# Substitutions in a nanobody directed at a bacterial core-binding domain

Target, from a bacterial core-binding (CB) domain-containing protein: MKRFESFLAPLMEEFLTYRESQGYVLKNYKAKLQRFDDYLVENGKDSGLLDSAFFLEMRTNLKMEPVSVNITLSAVRNFFQFLVRRGYYQSNPFEMFHQ

Starting nanobody (VHH): QVQLQESGGGLVQPGGSLRLSCAASGSTISDYIMGWYRQAPGKQREQVATITGTGFTYYADSVKGRFTISRDNAKNTVYLQMNSLKPEDTAVYYCNALRLLRNGRIYVSWGQGTQVTVSS

Backbone model:
Amino acid sequence: MKRFESFLAPLMEEFLTYRESQGYVLKNYKAKLQRFDDYLVENGKDSGLLDSAFFLEMRTNLKMEPVSVNITLSAVRNFFQFLVRRGYYQSNPFEMFHQ
Amino acid sequence: QVQLQESGGGLVQPGGSLRLSCAASGSTISDYIMGWYRQAPGKQREQVATITGTGFTYYADSVKGRFTISRDNAKNTVYLQMNSLKPEDTAVYYCNALRLLRNGRIYVSWGQGTQVTVSS
């Protein structure tokens, strides 16, 4: 089973541990975050700016069915919401994204 | 800005132990994600251990159960306790500090590295 490899890996694991502690089933959620992690690694993202423009570009570059893209982005949005609530991030970059 | 200095590396026999230290200056580390990474000659730098601002720890599978990351915010220092060392643990070990800033900017600072050599 593949593990998270990007610079966000420890935060992703913390988020999933938190969701598990709240009673959520993790399997599909972890898979969606894995797609995001793979994207970060494949695109060499280890610095710079994770803003709305970055995530808009990611949406156009994900090579999967539209419904799968939306589910992946929803999982990533929830991850960043967690980062904002924990003080790791100032604002959710997905605020401009709605289905 | 945070500046990082590693120490505690050296030569050790297989099965031995070392404790690496990463002293931070310029800023407090309490809100940073702190990590230890390593790079062996001819290989890519790999994550070894990470500790978040809330104390959550995350380890590479190859070191799980043998290495322990910890932080002492009062001393502004992060540690890596390395037990049961193996020749494949031989590498330069780097400390880093990471924080997500306003508007999504990623701030990363790296130390200069400390050599760990495990050889009989």

The site combined a helical face of the target (Pro10, Leu11, Glu13, Glu14 and Thr17) with loops bearing Phe7, Asp46 to Asp51, and Gly87 to Gln90. In the starting design, CDR1 touched target Leu11, CDR2 lay against the helix and target Tyr88, and CDR3 packed against target Phe7 and Tyr89 while pairing its backbone with target Gly48 and Leu50.

All structures and binding outcomes described here were computed, not measured. Numbering is sequential along each chain rather than by an antibody scheme, and residues belong to the nanobody unless assigned to the target. Each step was compared with the baseline, the best design up to that point.

Step 1. Leu98→Phe + Val108→Asn raised predicted affinity. In CDR3, Leu98 had packed against target Phe7, and the phenyl ring reached target Leu8 as well, plausibly covering this hydrophobic patch more fully. Position 108 only grazed target Asp46 before and after. Elsewhere, target Arg3 exchanged a hydrogen bond with Gln47 for a salt bridge with Asp61. Both substitutions entered the baseline, their separate contributions unresolved.

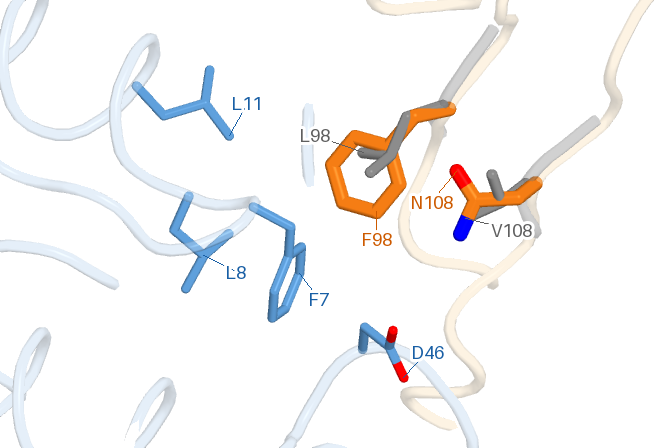
Leu98→Phe + Val108→Asn near target Phe7, Leu8, Leu11 and Asp46, with old side chains in gray, new ones in orange and target residues in blue. In every panel, a dashed line is a polar contact in that particular model; the discussion ignores those that don't recur across predictions.

Step 2. Thr52→Trp + Gly53→Ala ranked far worse and was discarded. In CDR2, Thr52 had hydrogen-bonded to target Glu14 and Tyr88, and the Gly53 backbone to the same tyrosine. The variant could not be placed reliably, so crowding by the large indole ring was only a possible explanation.

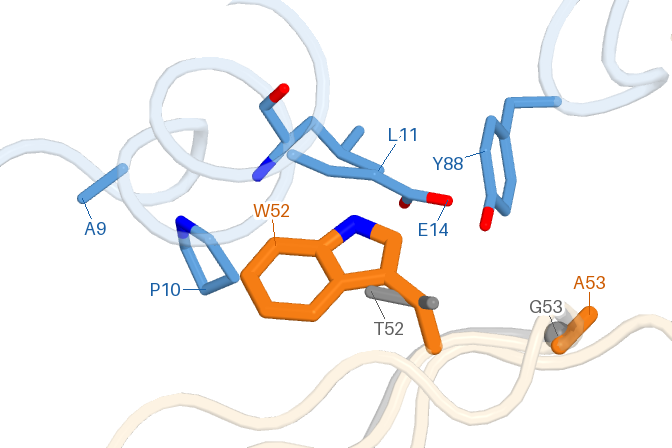
Thr52→Trp + Gly53→Ala laid onto the earlier design's pose, with target Pro10, Leu11, Glu14 and Tyr88.

Step 3. Leu100→Ile + Leu101→Glu was predicted to be neutral. Ile100 in CDR3 kept the contact with target Tyr89 and added target Phe7, while position 101 remained peripheral. Val-like branching at position 100 thus seemed tolerated in this pairing. New packing by Ile33 and Phe98 against the helix may have offset the loss of CDR2 hydrogen bonds to target Tyr88. The baseline was unchanged.

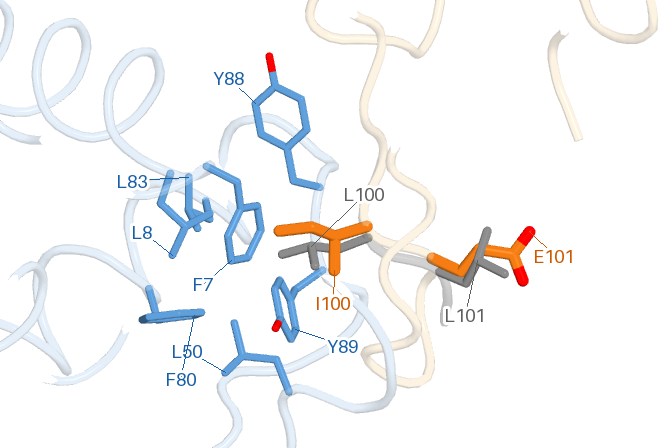
Leu100→Ile + Leu101→Glu near target Phe7, Leu50, Tyr88 and Tyr89.

Step 4. With Tyr59→Glu + Ile106→Phe, predicted affinity fell. The Tyr59 backbone in CDR2 had bonded to target Arg3, and Ile106 in CDR3 had nestled between target Phe7 and the Asp46 to Leu50 loop. A rigid ring might fit that space poorly, but no dependable pose emerged to show it. Neither substitution was kept.

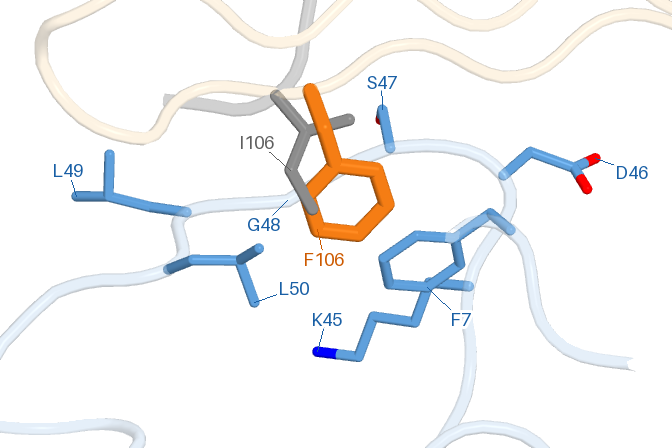
Ile106→Phe beside target Phe7 and the loop from Lys45 to Leu50.

Step 5. Phe56→Lys + Tyr59→Phe was predicted to bind more weakly and was set aside. Phe56 in CDR2 had lain across target Glu13, Glu14 and Thr17. Lysine formed a salt bridge with target Glu14 but also approached the like charge of target Arg86. The pose shifted, position 59 lost target Arg3, and Thr52 and Gly53 lost their hydrogen bonds. The new charge pair apparently did not compensate.

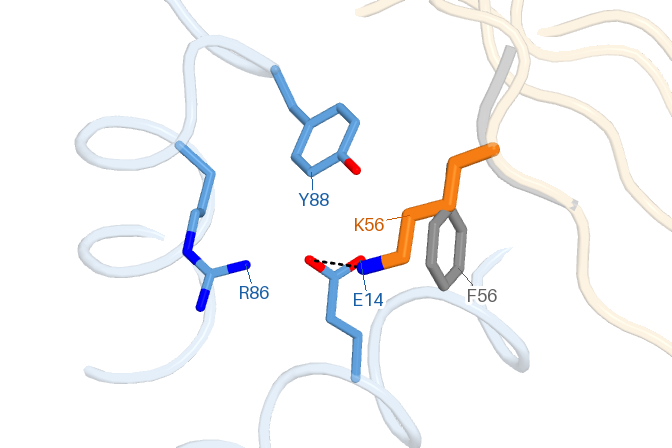
Phe56→Lys with target Glu14, Arg86 and Tyr88, the old binder laid onto the new pose.

Step 6. Ile33→Val + Asn103→Gly ranked better and became the baseline. The smaller valine in CDR1 preserved packing against target Leu11 and Tyr88, and Gly103 in CDR3 only brushed the target. The neighboring Gly104 backbone gained a hydrogen bond to target Tyr89, while Thr54 lost one to target Tyr88. Glycine may have eased the turn of the loop, although the contacts gave no clear explanation.

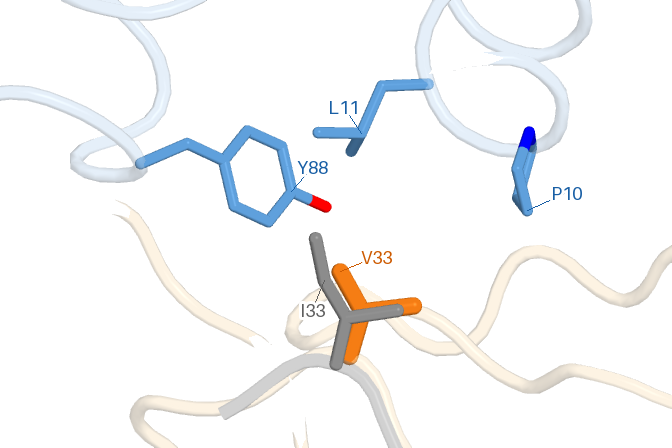
Ile33→Val with target Pro10, Leu11 and Tyr88.

Step 7. For Thr52→Gly + Tyr107→Glu, predicted affinity was higher. Position 52 gave up its hydrogen bonds to target Glu14 and Tyr88, but Thr54 gained a hydrogen bond and packing with that tyrosine, and Val33 reached target Pro10. Removing the side chain perhaps let its neighbors settle closer. Position 107 in CDR3 had no stable contact in either form, though an indirect effect remained possible. Both were carried forward.

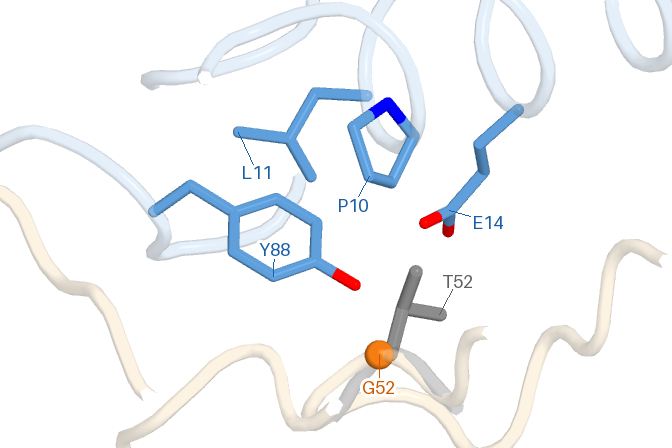
Thr52→Gly with target Pro10, Leu11, Glu14 and Tyr88.

Step 8. Phe56→Ser + Arg105→His was predicted to be strongly deleterious and was rejected. Serine is probably too small to replace a ring spanning target Glu13, Glu14 and Thr17, and histidine may have disturbed the packing of CDR3 residue 105 against target Leu49. The variant's placement was too uncertain to confirm either idea.

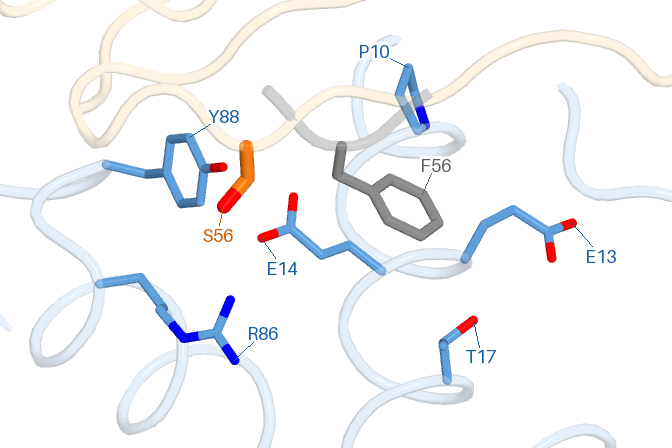
Phe56→Ser near target Glu13, Glu14, Thr17 and Arg86.

Step 9. Gly104→Phe + Asn108→Lys lowered predicted affinity sharply. In CDR3, Phe104 kept the backbone bond to target Leu50 and added packing against target Leu50, Asp51, Tyr89 and Pro93. Asn108, by now bonded to the backbone of target Asp46, gave way to a lysine that formed a salt bridge with that residue. Tyr58 lost a hydrogen bond to target Glu13, and Ile106 its packing against target Gly48. These mixed changes did not explain so large a decline; backbone strain from replacing glycine was one possibility. The baseline stood.

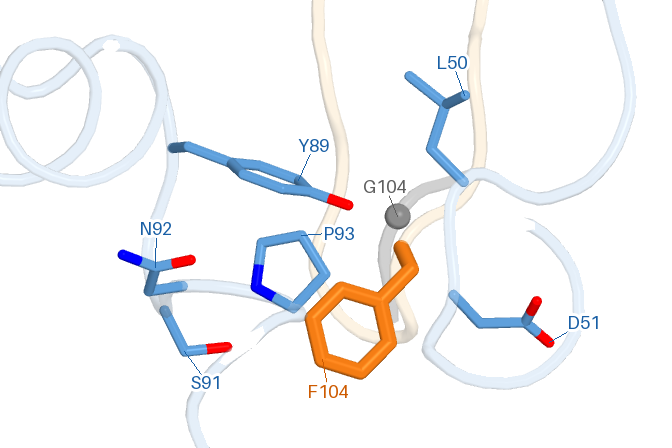
Gly104→Phe with target Leu50, Asp51, Tyr89 and Pro93.

Step 10. Gly53→Ile + Tyr58→Phe was predicted to bind more tightly. Ile53 retained the backbone bond to target Tyr88 and laid a side chain against target Gly87 and Tyr88, plausibly burying surface that glycine had left open. Phe58, also in CDR2, still packed against target Glu13 without the hydroxyl's hydrogen bond, and Thr54 lost a backbone bond to target Tyr88. The pair joined the baseline.

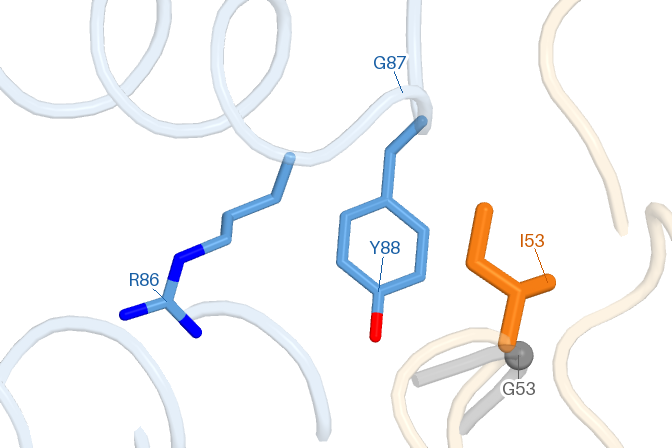
Gly53→Ile with target Arg86, Gly87 and Tyr88.

Step 11. Phe56→Glu + Ile106→Met ranked far worse and was dropped. No reliable pose was obtained. A carboxylate at position 56 would be expected to repel target Glu13 and Glu14, and flexible methionine might fill the space by target Phe7 and Leu50 less snugly than branched isoleucine.

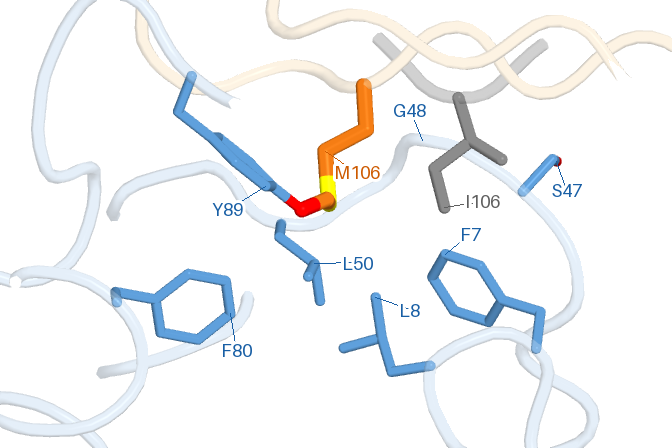
Ile106→Met near target Phe7, Ser47, Gly48 and Leu50.

Step 12. After Leu100→Tyr + Ile106→Leu, predicted affinity was much lower. Both original CDR3 side chains had touched target Phe7 and Leu50, so enlarging one and moving the branch point of the other may have disrupted a shared hydrophobic cluster. The new contacts could not be assigned with confidence, and the baseline was retained.

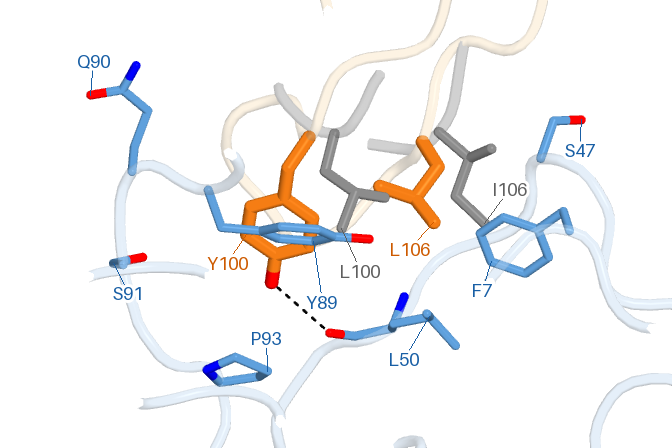
Leu100→Tyr + Ile106→Leu near target Phe7, Ser47, Leu50 and Tyr89.

Step 13. Leu100→Gly + Asn108→Arg was predicted to bind far more weakly and was not adopted. Gly100 made backbone hydrogen bonds with target Tyr88 and Gln90 but surrendered leucine's packing against target Phe7, Leu50 and Tyr89. Arg108 kept the bond to the target Asp46 backbone and reached target Phe7. The added contacts seemingly could not replace the lost nonpolar packing, although arginine may have carried its own cost.

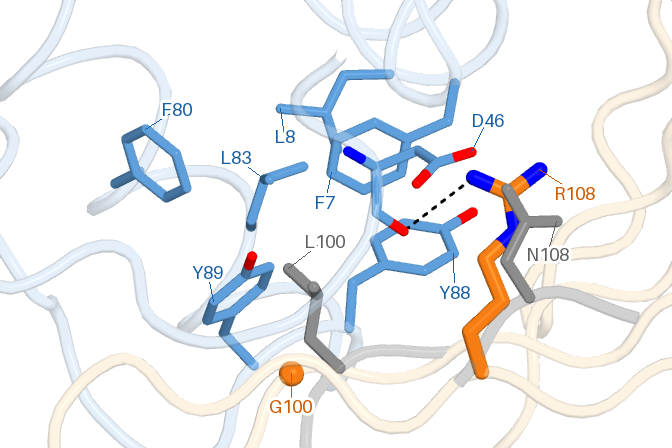
Leu100→Gly + Asn108→Arg with target Phe7, Asp46, Tyr88 and Tyr89.

Step 14. Gly52→Leu + Phe56→Gly produced a large fall in predicted affinity. Leu52 packed against target Pro10 and Glu14, but position 56 no longer held the helix. Val33 lost target Leu11, and Ile53 lost its packing against target Gly87 and its bond to target Tyr88, suggesting that bulk at position 52 displaced its neighbors. Both substitutions were discarded.

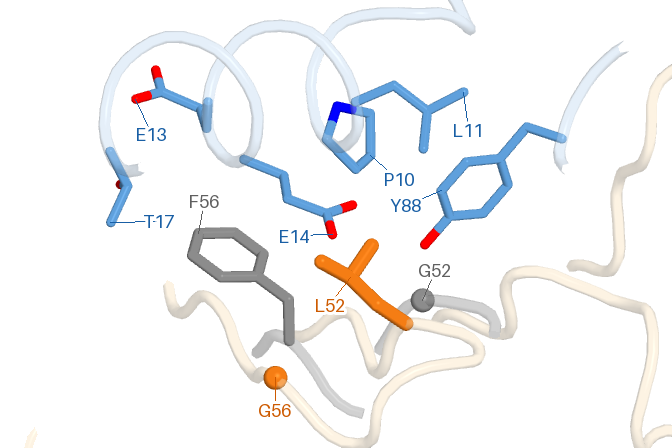
Gly52→Leu + Phe56→Gly with target Pro10, Glu13, Glu14, Thr17 and Tyr88.

Step 15. Thr54→Asp + Phe56→Ala ranked far below the baseline, which stayed in place. Thr54 had hydrogen-bonded to target Glu14 and Tyr88. Aspartate instead formed a salt bridge with target Arg86 while sitting near the negative charge of target Glu14. Ala56 reached only that glutamate, leaving target Glu13 and Thr17. Repulsion and reduced coverage could both have contributed.

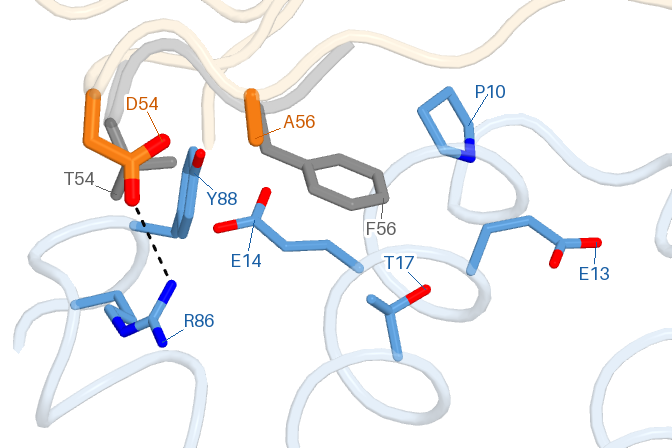
Thr54→Asp + Phe56→Ala with target Glu13, Glu14, Thr17, Arg86 and Tyr88.

Step 16. Ile106→Val + Asn108→Thr was predicted to be deleterious. Valine kept the backbone bond to target Gly48 but no longer reached target Asp46, and threonine lost the hydrogen bond to that aspartate's backbone. Phe98 and Leu100 also lost target Leu8 and Phe7, respectively, consistent with a looser CDR3. The pair was rejected.

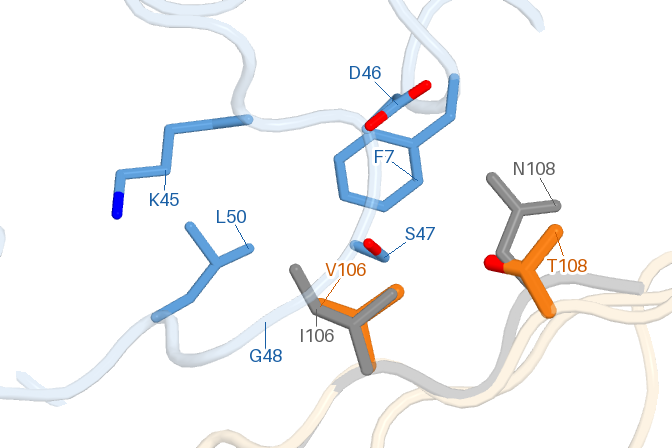
Ile106→Val + Asn108→Thr with target Phe7, Asp46, Ser47, Gly48 and Leu50.

Step 17. Phe58→Tyr + Ile106→Val gave lower predicted affinity and was not kept. Tyr58 packed against target Glu13 without regaining its hydrogen bond. Val106 held its backbone bond but lost packing against target Asp46 and Gly48, and Leu100 lost target Leu50. A second decline with valine suggested that isoleucine's extra carbon mattered, though neither step isolated it.

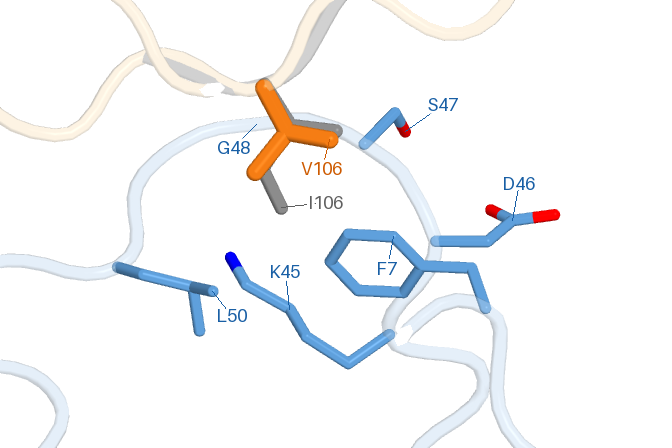
Ile106→Val with target Phe7, Asp46, Gly48 and Leu50.

Step 18. With Gly52→Ile + Gly103→Ala, predicted affinity fell steeply. Gly52 had only skimmed target Tyr88, and Gly103 target Leu49, Asp51 and Tyr89, so their value may have lain in small size or backbone freedom. The variant had no trustworthy pose, and the baseline remained.

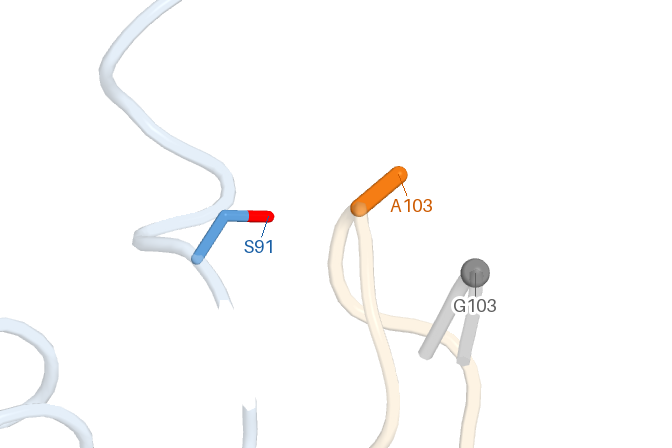
Gly103→Ala near target Ser91.

Step 19. Phe56→Ile + Gly103→Lys ranked much worse and was discarded. Isoleucine is hydrophobic but lacks the flat face that Phe56 presented to target Glu13, Glu14 and Thr17, and lysine may have constrained the CDR3 turn. Without a well-defined pose, both explanations remained tentative.

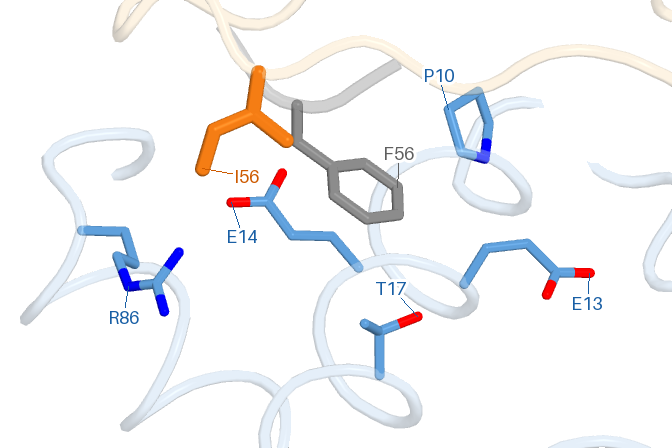
Phe56→Ile near target Pro10, Glu13, Glu14, Thr17 and Arg86.

The best design overall came from step 10 and ranked far better than the starting nanobody, with a confidently predicted interface. It carried Ile33→Val + Thr52→Gly + Gly53→Ile + Tyr58→Phe + Leu98→Phe + Asn103→Gly + Tyr107→Glu + Val108→Asn.

Final nanobody: QVQLQESGGGLVQPGGSLRLSCAASGSTISDYVMGWYRQAPGKQREQVATIGITGFTFYADSVKGRFTISRDNAKNTVYLQMNSLKPEDTAVYYCNAFRLLRGGRIENSWGQGTQVTVSS

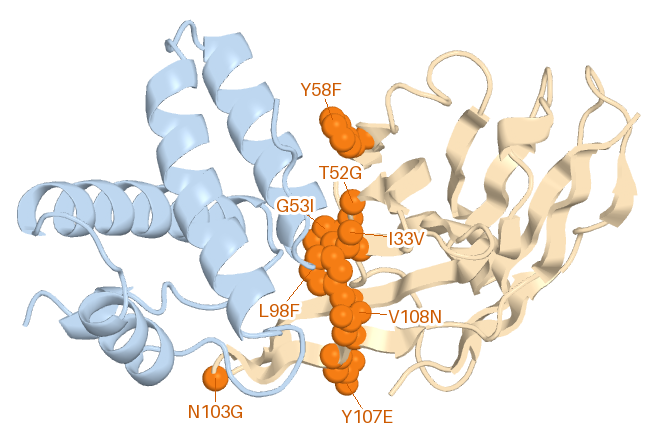
The whole final complex, with the target in pale blue, the binder in pale orange and side chains that differ from the start as orange spheres.

Because substitutions came in pairs, the preferences of individual positions are inferences. Along the target helix and Tyr88, the predictions favored aromatic Phe56 across target Glu13, Glu14 and Thr17, with Phe58 nearby. They also favored a neutral hydrogen-bonding threonine at 54, isoleucine at 53 against target Gly87 and Tyr88, and a compact valine at 33. Framework Asp61 supplied a salt bridge to target Arg3.

Around target Phe7, Leu50 and Tyr89, the predictions favored a hydrophobic group of Phe98, leucine or isoleucine at 100, and specifically isoleucine at 106. The backbones of Gly104 and Ile106 paired with target Leu50 and Gly48, and Asn108 bonded to the backbone of target Asp46. Glycine was preferred at 52, 103 and 104.

The predictions disfavored bulk at those glycines, every tested replacement of Phe56 or Ile106, and tyrosine or glycine at 100. Charges at 54 or 56, near the opposite charges of target Glu14 and Arg86, and basic residues at 108 appeared only in variants that ranked worse, even when they formed a salt bridge.